A surface that mixes leucine side chains, exposed backbone and arginines asks a binder to cover nonpolar carbon while still satisfying polar groups. Such a site lies near the C-terminus of a short chain dehydrogenase from Amycolatopsis, and the binder here is a nanobody. All structures and binding changes described are computed predictions, not observations.

Target: MESDPVAVVAGESGPLVAAVVRALADTHEVWVAEAGGRSAAGLAAACPPAKPWPDEGPGPARIGVLVHCIDECAAGPLAETPVDTWRELFEANVFDVAWFTARTLPALRAAGGLVIVVNSPGVADSPGERGAYAASKAALSVVTDMLREEEGPRGVRVSALDLGWDDASGSAGGPDDLAAAVRLLVALPRQACPVRLAMRTRR

Starting nanobody: QVQLQESGGGLVQAGGSLRLSCAVSGITSSIENAYWYRQAPGKQRELVAIIGIDGIQLYADSAKGRFTISRDNTKNTVYLQMDNLKPEDTAVYYCNAVIDDEGYWGQGTQVTVSS

Folding the sequences together gives this model.
Amino acid sequence: MESDPVAVVAGESGPLVAAVVRALADTHEVWVAEAGGRSAAGLAAACPPAKPWPDEGPGPARIGVLVHCIDECAAGPLAETPVDTWRELFEANVFDVAWFTARTLPALRAAGGLVIVVNSPGVADSPGERGAYAASKAALSVVTDMLREEEGPRGVRVSALDLGWDDASGSAGGPDDLAAAVRLLVALPRQACPVRLAMRTRR
Amino acid sequence: QVQLQESGGGLVQAGGSLRLSCAVSGITSSIENAYWYRQAPGKQRELVAIIGIDGIQLYADSAKGRFTISRDNTKNTVYLQMDNLKPEDTAVYYCNAVIDDEGYWGQGTQVTVSS
């Protein structure tokens, strides 16, 4: 078996999570998890045939694939960004990712699983006024790199899937391109894992 | 200016082979990731293969076992070797390359597979 049949997609309701669930559903039993430990029942209902991450008790004992698709965005100059906006961005884009990853690590280790972190670190180079958001995505990059270093010896593979940034439309990768890349990453043999894939496919 | 030029397309009978090339010029940095996409008339474009900076190759199910992506960093060229071609492989094939965190597309090369 190249991978365990359970996949978990962490994110929020929207086209990205839906596309990733659809891309994995024909080969995996897909679960969805929502940020902040919120009930995933609504997210699961929006993304059939996904199952909701349980409100209580442990999730699956083995997780073959975990995909983080959380992307809380905000705009504004740094000088005018309220503290609550900073907190919300870091809570969603950094803390929730780190917490959910830590909660799932025993199951990921049991399966020799793959963690895919979807990110847009290139926003830091954009002329747009999104400094707080950019800071949160840079922090997520560091978390992703440290996870790879710490968990690699335990058989957990980590890939960063870095979408481009377009000021008019946000992250430049469309849901279909993201889902296709996830499907290809999951299909790799266990020993093959790119550290980072940069996707700059918007025209 | 960065330019990508695809070549190697053409008309081939089913079961035949073609090798596509994507020559990248105007760069001072290396190619990071490269992608082959294809688009048949009236269909959405479809990802076919990826090659990463570390040389890891990824393939769509439709390409796996028949197509091989490769790169030659001394020539700044990405290749797609296509074997055992089928009529459903008929499409315009596009190369995308990421260089200095920017994405560039070629103009495409037509592949036509006759039955």

Numbering is sequential along each chain. Initially, binder Leu47, Ile50 and Leu58 gather around Leu184 of a target helix, while CDR1 and CDR3 reach the target strand and loop from Arg196 to Arg200.

With methionine in place of framework Leu58, the modelled nanobody seems a stronger binder. Methionine keeps leucine's contacts with target Leu184, Leu185 and Leu188 and adds Pro194 and Leu197, probably through its longer, flexible reach. This mutant becomes the working design.

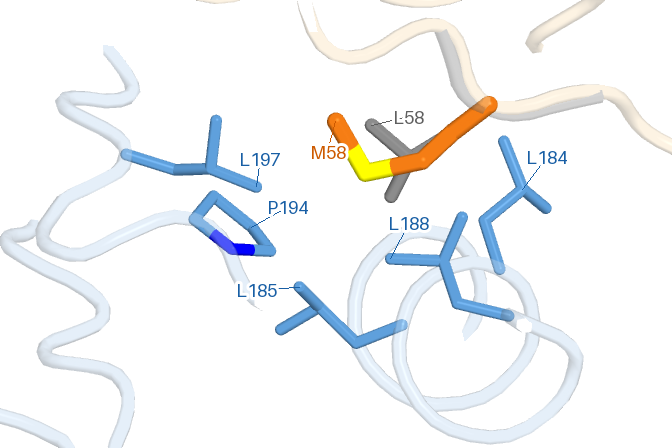
Methionine in place of Leu58 beside target Leu184, Leu188 and Leu197, with the old side chain gray, the new orange and the target blue. Throughout, dashed lines are the polar contacts of just the one model drawn; some don't hold up in repeat predictions, and the text doesn't count them.

Aspartate in place of Asn33 behaves, in prediction, as a poorer binder. In CDR1, asparagine rests against target Leu197 and Ala198 and hydrogen-bonds to the latter's backbone. Aspartate is charged and lacks the amide donor, which may explain why the nanobody shifts, bringing it to target Leu184.

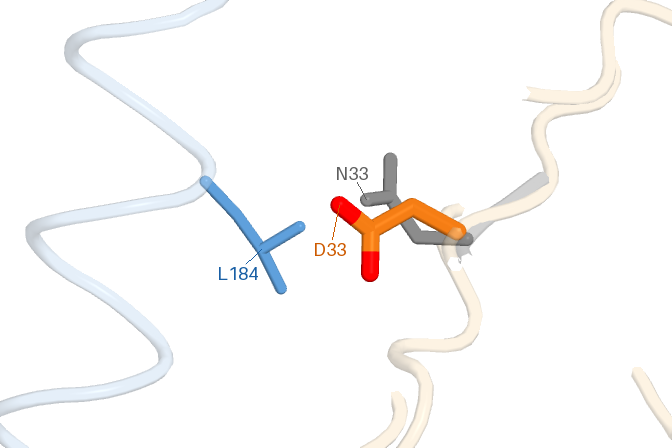
Aspartate in place of Asn33, with target Leu184.

For tyrosine in place of Met58, predicted affinity is far below the working design's. No reliable binding geometry emerges. The leucine-rich patch that accepts methionine may not accommodate a rigid, hydroxyl-tipped ring.

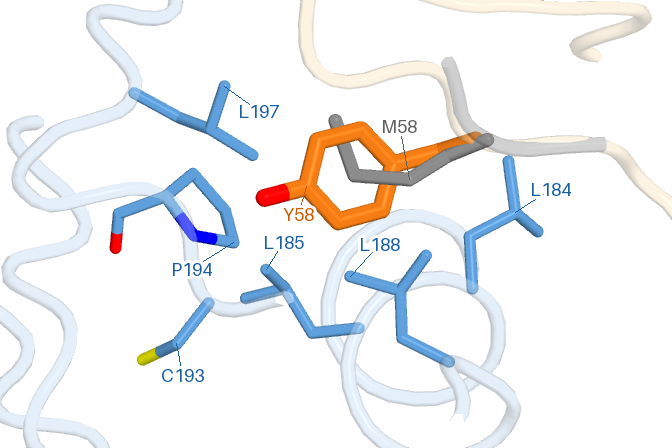
Tyrosine in place of Met58, with target Leu184, Leu185 and Leu188.

Phenylalanine in place of Asp54 greatly hurts computed binding and leaves the placement uncertain. This CDR2 aspartate only grazes target Cys193, Pro194 and Val195, so its contacts do not explain the loss.

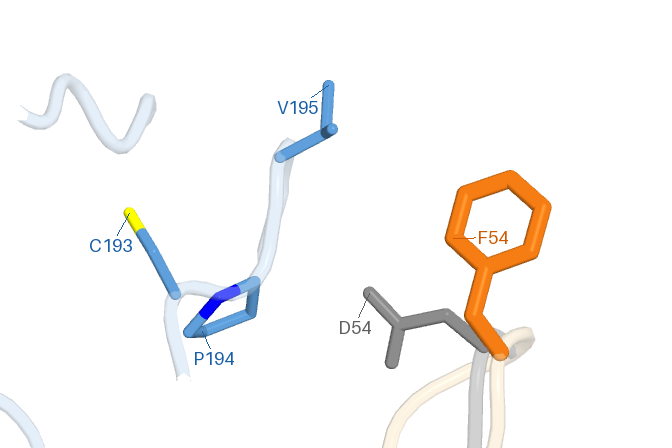
Phenylalanine in place of Asp54, with target Cys193, Pro194 and Val195.

Modelled with valine in place of Tyr35 and arginine in place of Gly52, the nanobody seems a far weaker binder, with no dependable orientation. Valine cannot reproduce tyrosine's hydrogen bond to the target's Ala198 backbone, and arginine may crowd target Leu197, which glycine just brushes. Either could be responsible.

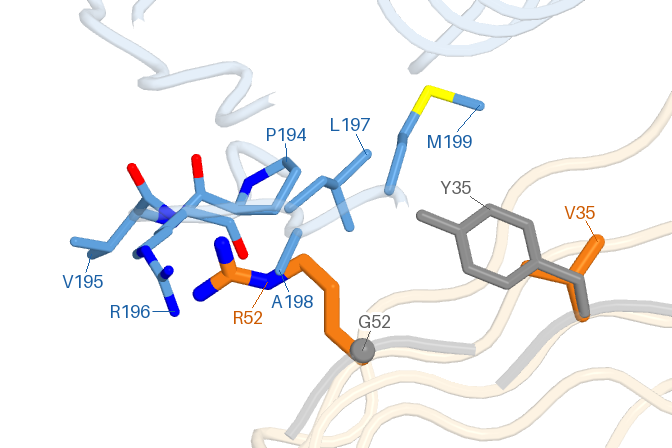
Valine in place of Tyr35 and arginine in place of Gly52, with target Pro194 through Met199.

Arginine in place of Tyr35 is predicted to give a severely compromised binder. Tyrosine's contacts with target Ala198 and Met199 give way to a different arrangement, with arginine against Leu188. A flexible cation is probably a poor substitute for a ring lying on methionine.

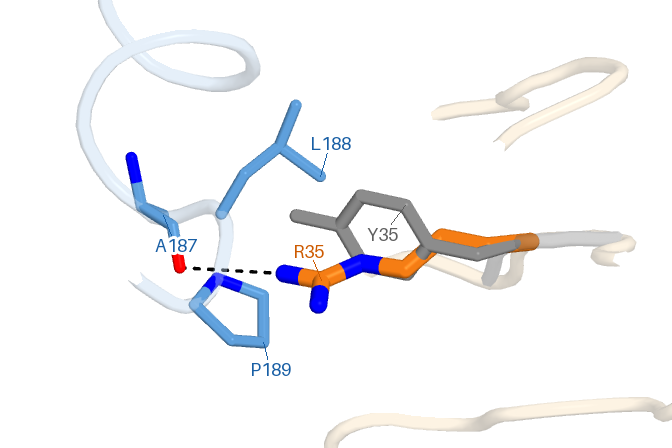
Arginine in place of Tyr35, with target Ala187, Leu188 and Pro189.

With glutamine in place of Asp54, expected affinity is much lower, and the complex cannot be placed reliably. Polarity alone evidently does not suffice. Aspartate's shortness or charge may matter, although its faint contacts do not say which.

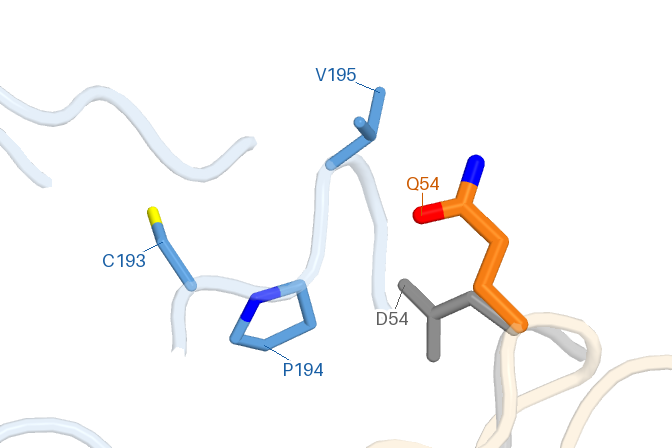
Glutamine in place of Asp54, with target Cys193, Pro194 and Val195.

Methionine in place of Asn33, with tryptophan in place of Asp101, badly hurts predicted binding. No trustworthy geometry remains. The pair removes asparagine's hydrogen-bonding amide and the CDR3 carboxylate that forms salt bridges with target Arg196 and Arg200. Any relief of repulsion between that carboxylate and target Asp125 apparently fails to compensate.

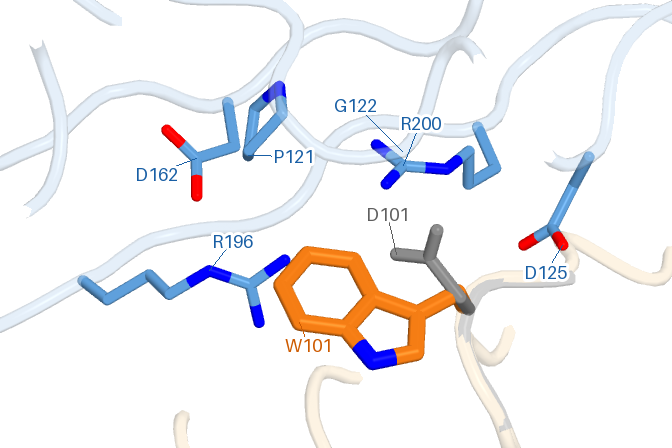
Tryptophan in place of Asp101, with target Asp125, Arg196 and Arg200.

The mutant with alanine in place of Gly52 and leucine in place of Met58 appears, when modelled, to bind more strongly. Leucine gives up methionine's extra contacts, while alanine lightly meets target Pro194 and Arg196 as well as Leu197. Binder Asp54 gains a hydrogen bond to the target's Val195 backbone, and binder Asp101 no longer lies near target Asp125. Alanine, being less flexible than glycine, may steady CDR2. Both substitutions enter the working design.

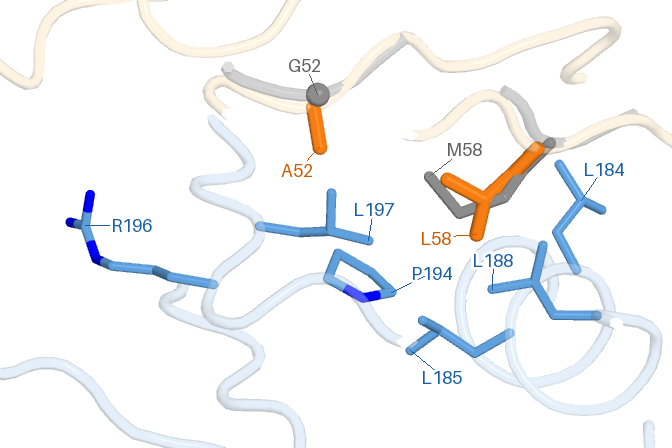
Alanine in place of Gly52 and leucine in place of Met58, with target Leu184, Leu188, Pro194 and Leu197.

Tyrosine in place of Glu32, with phenylalanine in place of Asp54, behaves as a much poorer binder in the calculation. Tyrosine touches and hydrogen-bonds to target Arg196, but glutamate's salt bridge is gone. Phenylalanine finds no lasting partner, forfeiting aspartate's hold on target Pro194 and Val195. The two costs cannot be separated.

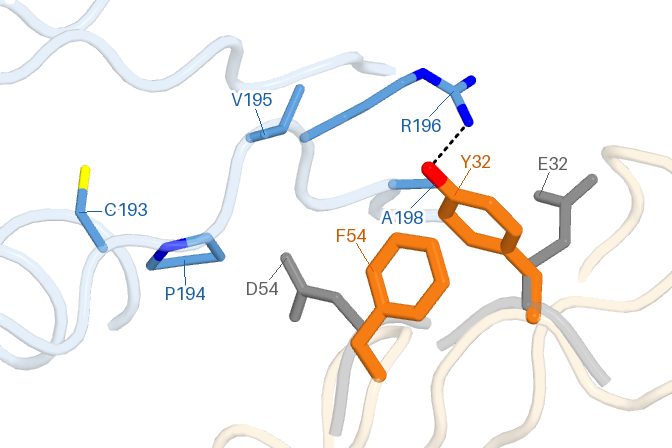
Tyrosine in place of Glu32 and phenylalanine in place of Asp54, with target Pro194, Val195 and Arg196.

For glycine in place of Tyr35, predicted affinity is lower. The position loses target Ala198 and Met199, and the salt bridge from binder Arg45 to target Asp177 also disappears. Binder Asn33 and Ile50 pick up contacts with Ala198 and Met199, respectively, perhaps softening the loss.

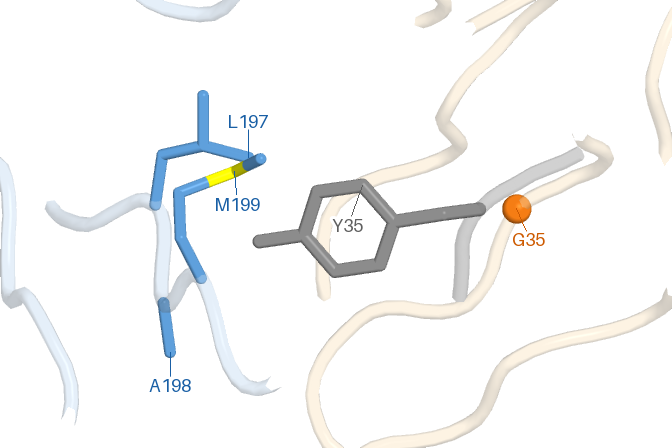
Glycine in place of Tyr35, with target Leu197, Ala198 and Met199.

Serine in place of Ala52, with threonine in place of Asp54, hurts modelled binding. Both positions leave the neighborhood of target Pro194 as the nanobody reorients: serine skims target Leu184, and threonine's backbone hydrogen-bonds to target Arg202. Even modest changes seem able to unsettle this loop.

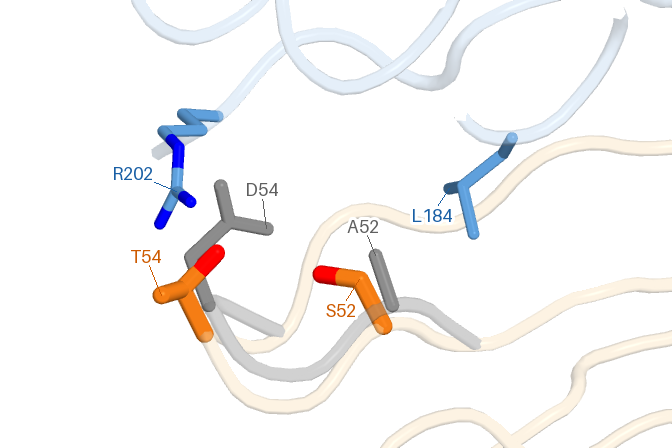
Serine in place of Ala52 and threonine in place of Asp54, with target Leu184 and Arg202.

With glutamate in place of Asn33, the modelled nanobody looks a far weaker binder. Asparagine lies against target Leu197, whereas glutamate, in an altered complex, touches Leu184 and forms a salt bridge with Arg183. Together with the aspartate mutant, this suggests that the original setting disfavors negative charge.

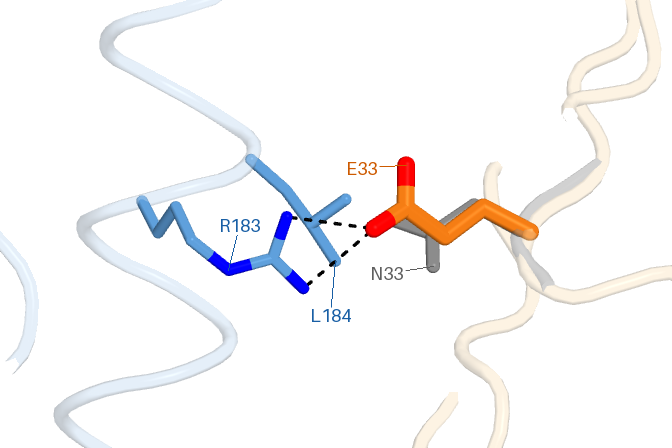
Glutamate in place of Asn33, with target Arg183 and Leu184.

Phenylalanine in place of Ile56 is predicted to give a greatly impaired binder, of uncertain orientation. This CDR2 isoleucine nestles against target loop residues Leu188, Ala192, Cys193 and Pro194, where a broad ring may not fit.

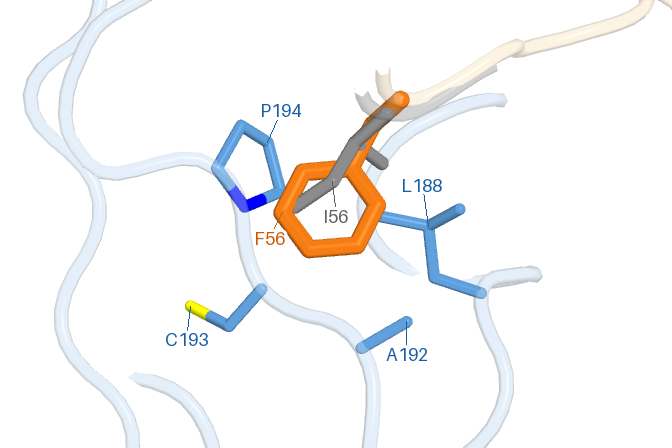
Phenylalanine in place of Ile56, with target Leu188, Ala192, Cys193 and Pro194.

With lysine in place of Gly103, computed affinity is far lower. The CDR3 glycine just reaches target Arg200, while lysine ends up grazing Ala187 and Pro189 in a rearranged complex. Repulsion from the arginine or lost backbone freedom could be the cause.

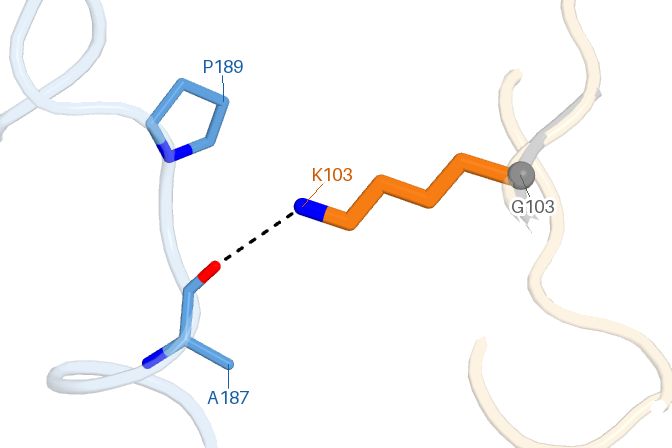
Lysine in place of Gly103, with target Ala187 and Pro189.

Tryptophan in place of Tyr35, with isoleucine in place of Asp101, sharply reduces predicted binding. Tryptophan preserves the interactions with target Ala198 and Met199 and adds Ala181. Isoleucine keeps a backbone hydrogen bond to target Arg200 but loses the salt bridges to Arg196 and Arg200. The missing charge is a plausible cause, though neither substitution is tested alone.

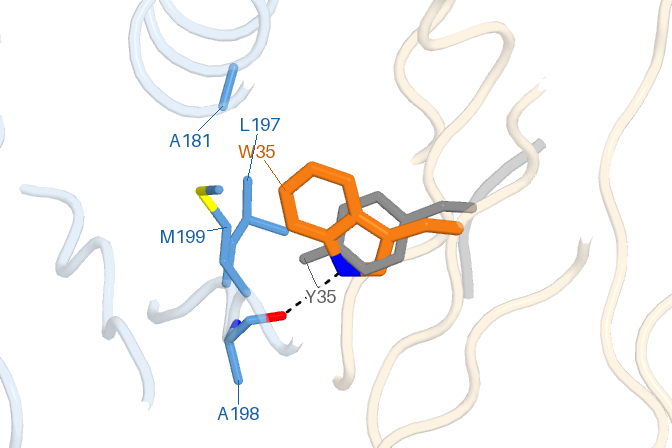
Tryptophan in place of Tyr35, with target Ala181, Ala198 and Met199.

Modelled with histidine in place of Leu58, the nanobody seems to bind much more weakly and finds no convincing position. Like tyrosine, histidine presents a polar ring to target Leu184, Leu185 and Leu188, which appear to prefer an aliphatic partner.

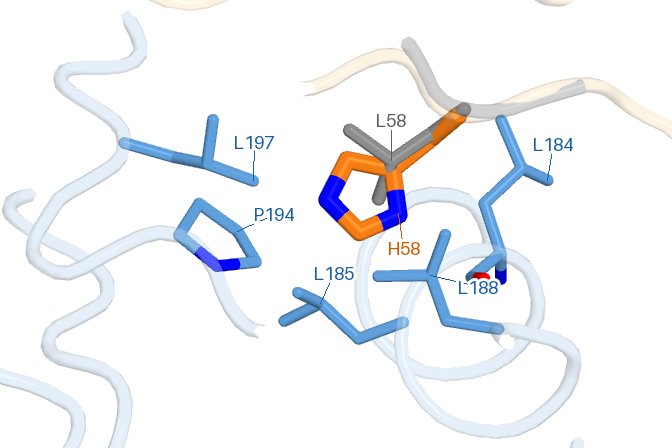
Histidine in place of Leu58, with target Leu184, Leu185 and Leu188.

The best design is therefore the one with Ala52 and the restored Leu58. Alanine in place of Gly52 is its only difference from the start, so that substitution accounts for its far better predicted binding.

Final nanobody: QVQLQESGGGLVQAGGSLRLSCAVSGITSSIENAYWYRQAPGKQRELVAIIAIDGIQLYADSAKGRFTISRDNTKNTVYLQMDNLKPEDTAVYYCNAVIDDEGYWGQGTQVTVSS

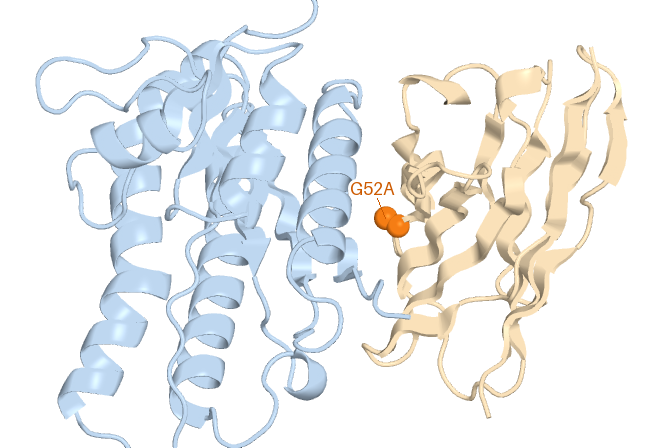
The final complex, with the target pale blue, the binder pale orange and the Ala52 side chain as orange spheres.

Against this target, the predictions favor aliphatic side chains at binder positions 47, 50, 56 and 58, covering the helix and adjoining loop, with a small alanine at 52. They favor hydrogen bonds to the target's backbone from Tyr35 and Asp54, accompanied by those of the unvaried Asn96 and Trp105, and a neutral asparagine at 33. Glu32 and Asp101 complement the target's arginines, although their value is inferred only from paired substitutions. The predictions argue against rings at 56 or 58, negative charge at 33, lysine at 103, and giving up either Tyr35 or the short carboxylate at 54.